# Substitutions in an antibody Fv against a Marivivens thioesterase

Target, the thioesterase (residues unprefixed): MTVSDDTRARIRDSFAKQSAMALIHAEIPVIEEGRAEIEIPHWDGVLQQHGYVHGGVVGMIADSAAGYAAMTVVPEGTSVLTVEYKINMVAPANGDKIVAKGSVLRAGRTLLLTKADVYAVKDGTETLCAVMQQTIMAMHGKGER

Starting Fv (heavy chain H:, light chain L:, each numbered sequentially): VH: QVQLQESGPGLVAPSQSLSITCTVSGFSLIFSHINWVRQPPGKGLEWLGMIWGLGDTSYNSALKSRLSISKDNSKSQVFLKMNSLHTDDTARYYCARRYQGPMDYWGQGTTLTVSS VL: DIVLTQSPASLSASVGETVTITCRASGNVNTELAWYQQKQGKSPQLLVYYTDELEDGVPSRFSGSGSGTQYSLKINSLQPEDFGSYYCQHHDLTHPTFGGGTKLEIK

Folding the sequences together gives this model.
Amino acid sequence: MTVSDDTRARIRDSFAKQSAMALIHAEIPVIEEGRAEIEIPHWDGVLQQHGYVHGGVVGMIADSAAGYAAMTVVPEGTSVLTVEYKINMVAPANGDKIVAKGSVLRAGRTLLLTKADVYAVKDGTETLCAVMQQTIMAMHGKGER
Amino acid sequence: QVQLQESGPGLVAPSQSLSITCTVSGFSLIFSHINWVRQPPGKGLEWLGMIWGLGDTSYNSALKSRLSISKDNSKSQVFLKMNSLHTDDTARYYCARRYQGPMDYWGQGTTLTVSS
Amino acid sequence: DIVLTQSPASLSASVGETVTITCRASGNVNTELAWYQQKQGKSPQLLVYYTDELEDGVPSRFSGSGSGTQYSLKINSLQPEDFGSYYCQHHDLTHPTFGGGTKLEIK
Repeated sequence: MTVSDDTRARIRDSFAKQSAMALIHAEIPVIEEGRAEIEIPHWDGVLQQHGYVHGGVVGMIADSAAGYAAMTVVPEGTSVLTVEYKINMVAPANGDKIVAKGSVLRAGRTLLLTKADVYAVKDGTETLCAVMQQTIMAMHGKGER
Repeated sequence: QVQLQESGPGLVAPSQSLSITCTVSGFSLIFSHINWVRQPPGKGLEWLGMIWGLGDTSYNSALKSRLSISKDNSKSQVFLKMNSLHTDDTARYYCARRYQGPMDYWGQGTTLTVSS
Repeated sequence: DIVLTQSPASLSASVGETVTITCRASGNVNTELAWYQQKQGKSPQLLVYYTDELEDGVPSRFSGSGSGTQYSLKINSLQPEDFGSYYCQHHDLTHPTFGGGTKLEIK
């Protein structure tokens, strides 16, 4: 499941332009065909009042990881837009880092079904803390005039 | 242009403290992460620590008790402090920007000699 | 606590040869591995990151590869300006570490 060098570079450039990702110390270590992974460290700036990673931050990395997974399987020049998602927090987001693993479940011409599973990582052990399912719209031919 | 430049005392006696300043330009310290790396004469690179854009820090575990990294965003400056210097701390000290994983821009470095 | 072991520690080669430098990690670094070039008296310069992604402006004769614990930097058709030292780095999110370095001397 190898993505082209051009596609990886395009996605890294897009990620770098998201200043919100820099604020939460996010990086995107995995970009593969139909898959992307975003990680953040556990640190004071992303915590909710009980010391777990804020659910909104978990949602942000889940949405972006699945969105970038979709970008790996759409044609060049096609943009993607989140239509909707549902996320369930299934355990506290508590670890040394949090990793959102996005993947494409089904790619249609107009709609893509994606998911993200979010893990808290502690001492190399991953514990599932959130699951998300997402619908993405492919925006074809926007710049073809 | 992205630039980083280190400045420090050059020569310091054993058991004293070091303070080195990294002055940056061409990018914002609020959205950037700065690392400190040293290189003893004729030897390899050793990561010392990092300060994230919003001020959180990570340190080399072997040196953590002696290191402190801080910054002043309004002056575009990052500071490395190291206590209880030994002659083994003699090295060239670099600051470098972390950008999406690796360190893409480095300063020219400043040499610290720890000697009586 | 990842330790990176580079080999060889030093290497001599002629212009036009192909050389390969290796970096072995004490544990899985999940492809988060970079290579830096340092010429005598200069600061390190980034060549490769995430195992095989070339930094802008780096000549295509440089290439990285590897997975798990085994990584390599290959320089095809060695040029005089490639003389210097090379370092691998695990660019871990919170605790990056460097390899011990490889000195490349041009005959």

All structures and binding effects described here were computed, and none was measured.

1. What H:W52R/L:E32K/L:L33F did to predicted binding, relative to the starting design, was reduce it. L:K32 replaced a repulsion from E39 with a salt bridge, though it lay near K97, and L:F33, like the leucine, made no steady contact. In CDR-H2, H:R52 still lay against H25 and also reached P41. Losing the aromatic ring may have outweighed the new charge pair. The starting design remained the incumbent.

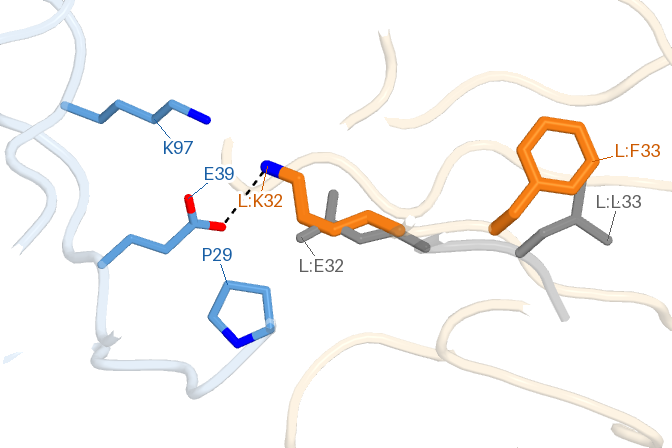
L:E32K and L:L33F with target P29, E39 and K97, showing old side chains in gray, new ones in orange and target residues in blue. Only one of the repeated predictions is pictured each time, with dashes for its possible hydrogen bonds; some don't hold up in repeat predictions, and the text doesn't count them.

2. With H:G53L/H:L54P/H:R98Q in the binder, predicted affinity fell far below the incumbent's. H:L54 had rested on L23 and W43, H:G53 had grazed H25, and H:R98 in CDR-H3 had paired with E27. The variant could not be placed reliably, but losing that charge while constraining the CDR-H2 backbone was a plausible cause.

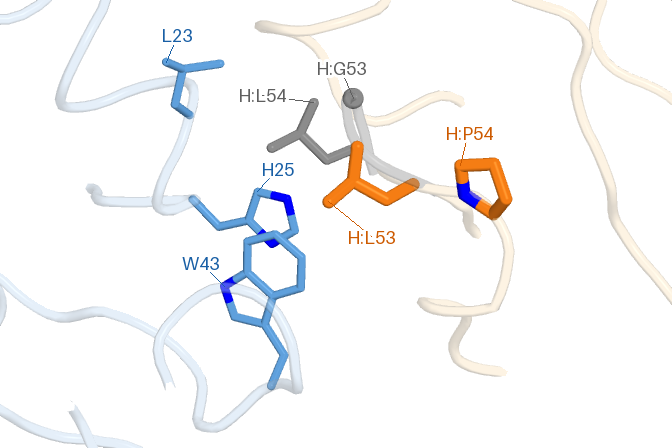
H:L54P and H:G53L, laid onto the earlier design's pose, with target L23, H25 and W43.

3. The prediction for H:W52Q/H:Q100F was strongly affinity-reducing. Glutamine removed the indole that had covered H25, while phenylalanine added bulk where H:Q100 had only skimmed R12, F15, A16, E27 and I28. Either could have been costly, and there was no trustworthy pose to distinguish them.

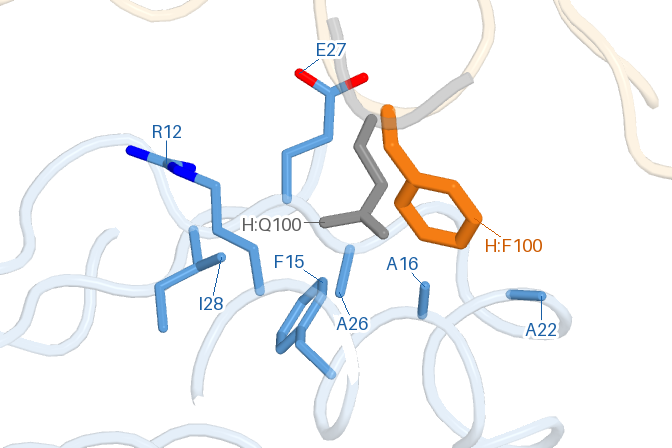
H:Q100F with target R12, F15, A16, E27 and I28.

4. Modeling suggested that H:Y99F/L:Y49D/L:L93F greatly loosened binding versus the incumbent. The two tyrosines had made only marginal contact, H:Y99 with A16 and the framework residue L:Y49 with R12. By contrast, L:L93 in CDR-L3 had nestled among E27, E39, I40, P41 and K97. That made its replacement a natural suspect, although no dependable complex emerged.

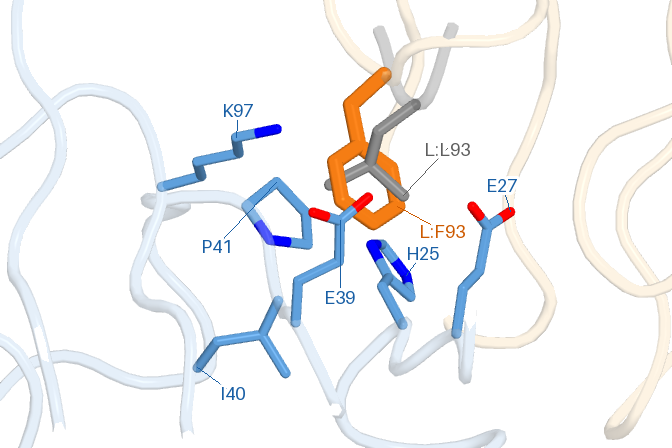
L:L93F with target E27, E39, I40, P41 and K97.

5. Owing to H:I30R/L:Y50W, the predicted complex weakened sharply. L:Y50 in CDR-L2 had lain against R12 and P29, and H:I30 in CDR-H1 had just reached L23. The variant's binding mode was uncertain. The larger ring may have fitted poorly, or a charge may have been unwelcome beside the target's leucine.

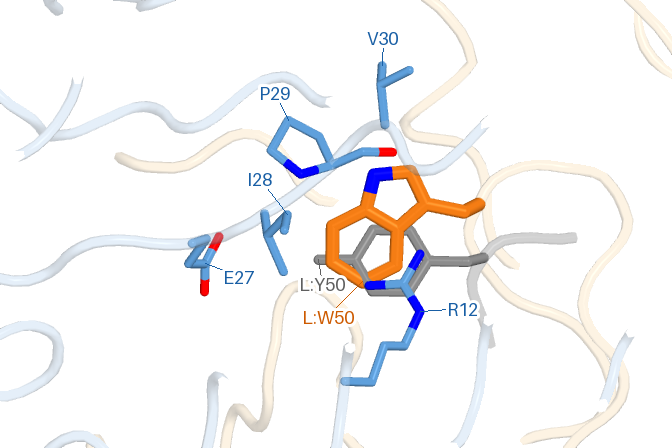
L:Y50W with target R12, E27, I28, P29 and V30.

6. The H:R98K/L:T31V change helped predicted binding, and this variant became the incumbent. Lysine preserved the salt bridge to E27, and L:V31 brushed P29 as the threonine had. The differences lay elsewhere: H:Q100 settled against F15 and L:T94 against P41, while H:L54 left W43, H:G101 lost its backbone hydrogen bond to E27, and L:E32 approached that same acid. This mixed exchange did not clearly explain the gain.

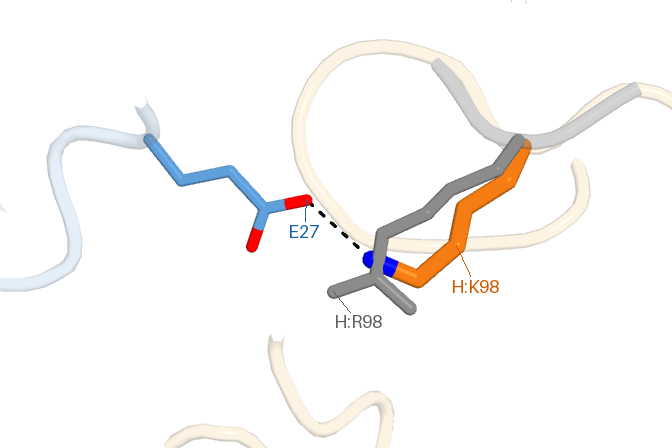
H:R98K with target E27.

7. What H:H33N/H:Q100N did to computed binding was improve it, and both substitutions were carried forward. H:N33 gave up the histidine's faint contact with A22. H:N100, a methylene shorter than the glutamine that had pressed on F15 and A16, only grazed those residues and R12. The contacts thus became lighter and offered no evident reason for the improvement.

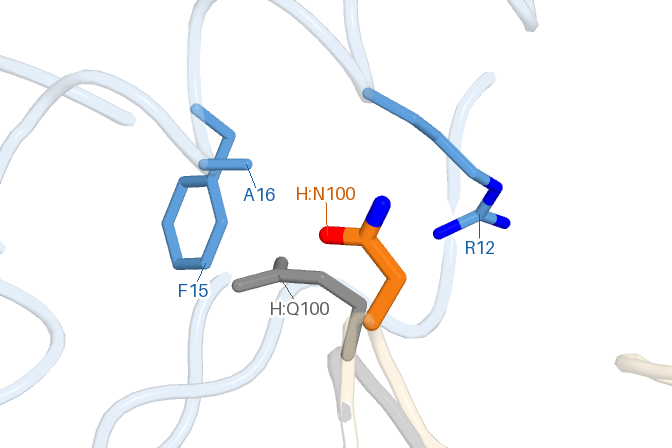
H:Q100N with target R12, F15 and A16.

8. When the binder carried L:E53H/L:L93I, its expected affinity fell steeply. L:E53 in CDR-L2 had formed salt bridges with both R8 and R12, which a mostly neutral histidine would be unlikely to replace. Isoleucine kept the hydrophobicity of L:L93 but moved its branch toward the backbone, possibly spoiling the fit around I40 and P41. Without a reliable pose, both explanations remained conjecture.

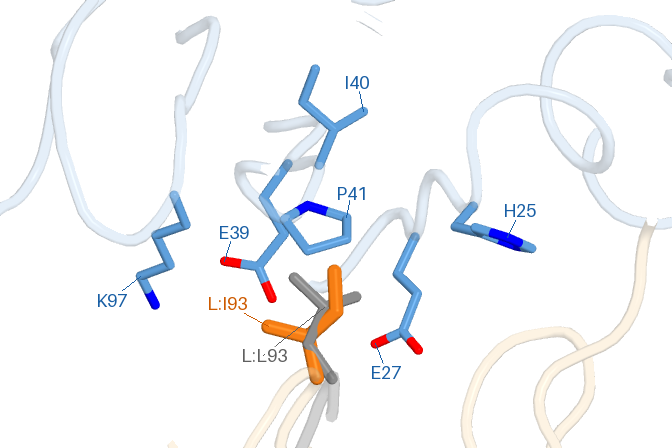
L:L93I with target E27, E39, I40, P41 and K97.

9. H:D56S/H:Y99D/L:E32Q came out roughly affinity-neutral in the prediction, so the incumbent stayed. L:Q32 exchanged the repulsion from E39 for a hydrogen bond and leaned on P29. H:F31 also gained A22, and H:N100 hydrogen-bonded to the I28 backbone. However, H:S56 kept W43 but lost H25, and H:D99 lost the tyrosine's contact with A16. Gains and losses may have cancelled.

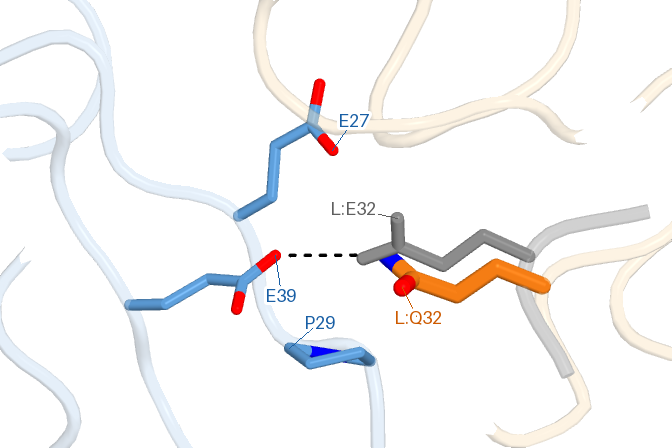
L:E32Q with target E27, P29 and E39.

10. The calculation suggested that H:D56S/L:L93F left binding far looser than the incumbent's. H:D56 had touched H25 and W43, L:L93 had occupied its site beside I40 and P41, and the variant found no convincing placement. Since H:D56S had been tolerated in trial 9, albeit in different company, the phenylalanine was the likelier cause.

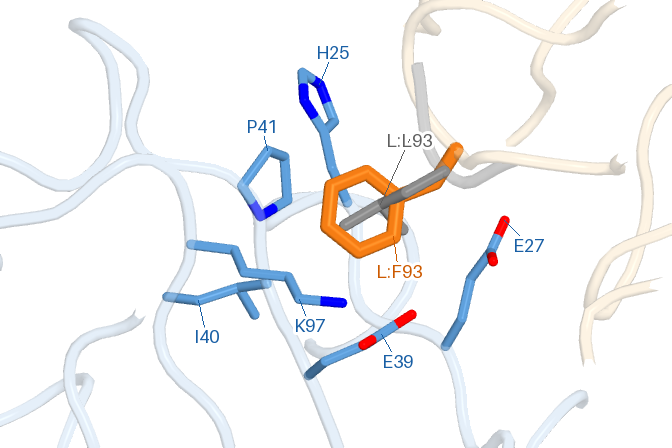
L:L93F with target H25, E27, E39, I40, P41 and K97.

11. Owing to H:I30L/H:Y99Q/L:E32K, the modeled complex strengthened, giving a new incumbent. H:L30 packed against L23, which isoleucine had scarcely reached, while H:Q99 eased away from A16. L:K32 in CDR-L1 turned the repulsion from E39 into a salt bridge, despite nearby K97. CDR-H3 gained hydrogen bonds from H:N100 to the I28 backbone and from the H:G101 backbone to E27. The charge reversal made chemical sense, but it had also been part of the weaker variant in trial 1, so the credit belonged to the combination.

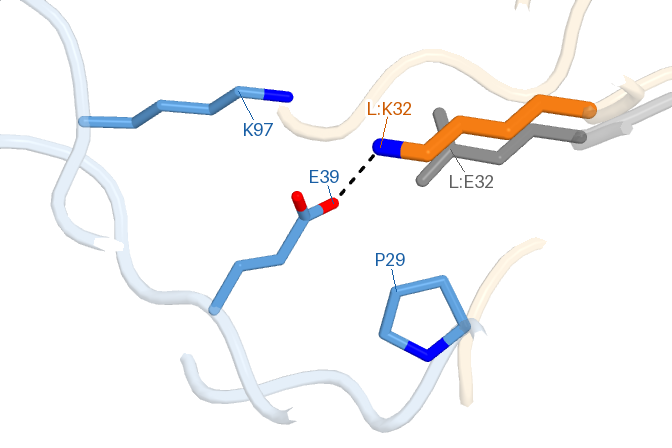
L:E32K with target P29, E39 and K97.

12. The H:L30M/L:T94I change hurt predicted binding. H:M30 still met L23, and L:I94 met P41 just as the threonine had, so the contacts did not account for the loss. Methionine's flexibility or the removal of threonine's hydroxyl might have mattered.

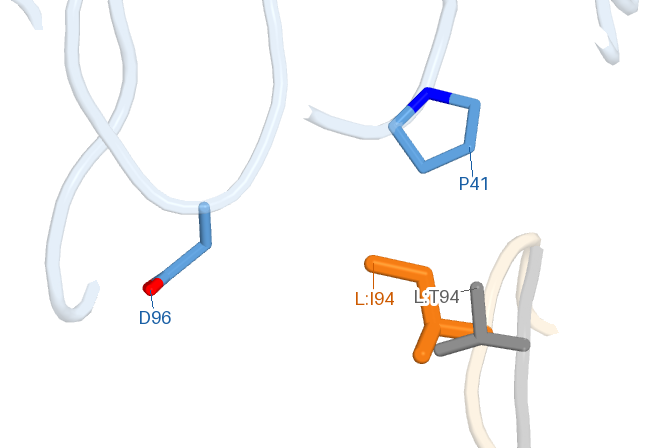
L:T94I with target P41 and D96.

13. The effect of H:L54K/L:Y49N on modeled binding was to reduce it. H:K54 abandoned the leucine's packing on L23 and merely grazed W43, while L:N49 lost the tyrosine's contact with R12. H:L30 also left L23, and the hydrogen bonds from H:N100 and H:G101 disappeared. A new hydrogen bond from H:D56 to H25 and a salt bridge from L:K32 to E27 apparently could not compensate.

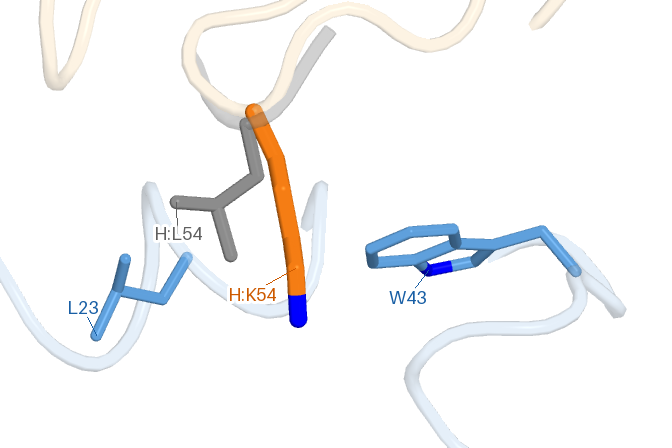
H:L54K with target L23 and W43.

14. With H:L30N/L:Y49L/L:L93Y in place, predicted affinity dropped far below the incumbent's. The polar H:N30 hardly reached L23, L:L49 hardly reached R12, and L:Y93 retained E27, E39 and P41 but lost I40 and K97. The same CDR-H3 hydrogen bonds vanished. H:D56 traded packing on H25 for a hydrogen bond, H:N100 met R12 and L:K32 paired with E27, but the widespread loss of packing probably dominated.

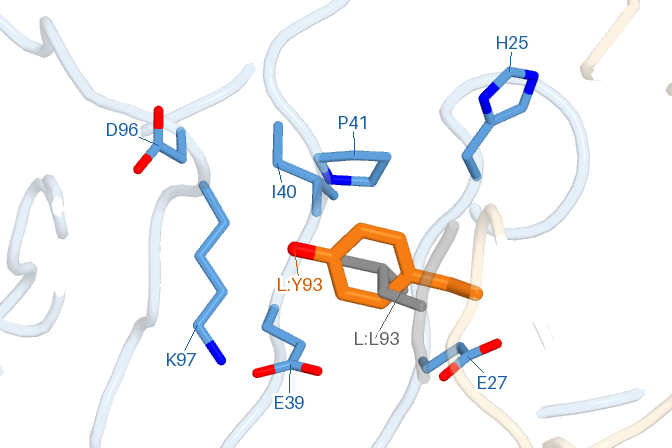
L:L93Y with target E27, E39, I40, P41 and K97.

15. The computed verdict on L:Y49L/L:L93W was affinity-reducing. L:W93 kept the leucine's partners and added a hydrogen bond to the H25 backbone, so the site could admit a large ring. Yet L:L49 again only brushed R12, H:L30 lost L23, and H:N100 switched its hydrogen bond from the backbone of I28 to that of R12. H:D56 went from packing on H25 to hydrogen-bonding with it, and H:Q99 settled on A16. Accommodating the pair may have shifted the interface unfavorably.

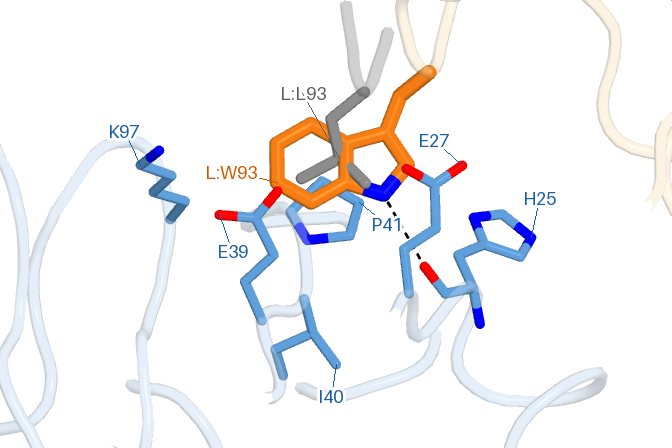
L:L93W with target H25, E27, E39, I40, P41 and K97.

16. The modeled complex suggested that H:W52Y/H:K98R loosened binding versus the incumbent. Both conservative substitutions kept their local roles, tyrosine against H25 and arginine paired with E27. Although H:Q99 gained packing on A16, H:L30 lost L23, H:D56 lost H25, and H:N100 lost its hydrogen bond to I28. The result was consistent with trial 6 in favoring lysine at H:98, though neither trial isolated it.

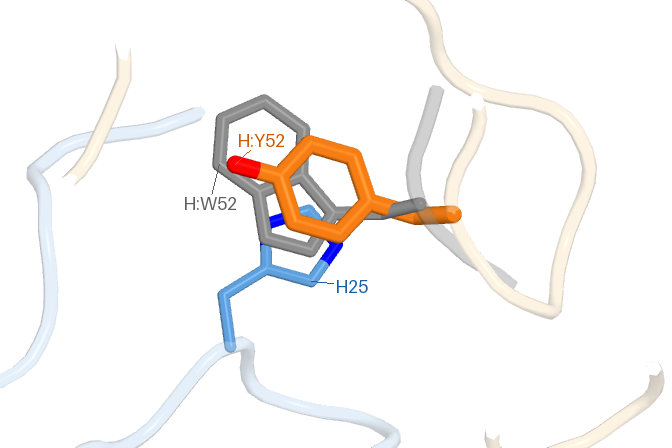
H:W52Y with target H25.

The best design was that of trial 11, which carried H:I30L/H:H33N/H:R98K/H:Y99Q/H:Q100N/L:T31V/L:E32K. It was predicted to bind far better than the start, with a confidently modeled interface.

Final sequence: VH: QVQLQESGPGLVAPSQSLSITCTVSGFSLLFSNINWVRQPPGKGLEWLGMIWGLGDTSYNSALKSRLSISKDNSKSQVFLKMNSLHTDDTARYYCARKQNGPMDYWGQGTTLTVSS VL: DIVLTQSPASLSASVGETVTITCRASGNVNVKLAWYQQKQGKSPQLLVYYTDELEDGVPSRFSGSGSGTQYSLKINSLQPEDFGSYYCQHHDLTHPTFGGGTKLEIK

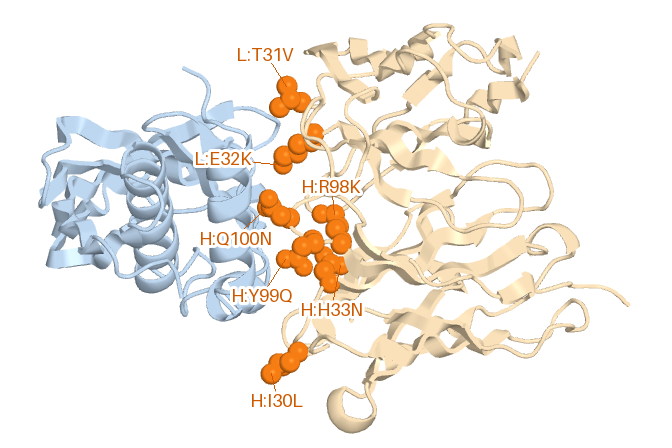
The whole final complex, with the target in pale blue, the binder in pale orange and side chains that differ from the start as orange spheres.

The predictions favored a binder that matched the target's charges: lysine at H:98 for E27, lysine at L:32 for E39, and glutamate at L:53 for R8 and R12. Around L23 they favored nonpolar side chains, namely H:L30, H:F31 and H:L54. Aromatic rings covered H25 (H:W52) and R12 (L:Y49 and L:Y50), with H:D56 against H25 and W43. Leucine was preferred at L:93, among E27, E39, I40, P41 and K97, with L:T94 alongside. In CDR-H3, the small H:N100 and H:G101 supplied hydrogen bonds to I28 and E27.

The predictions disfavored variants that put aromatic or β-branched residues at L:93, brought polar or charged residues beside L23, replaced the interface aromatics, or removed the charge at H:98 or L:53. Extra polar contacts did not rescue variants that lost packing on L23. Because every trial combined substitutions, these preferences for individual positions remained inferences.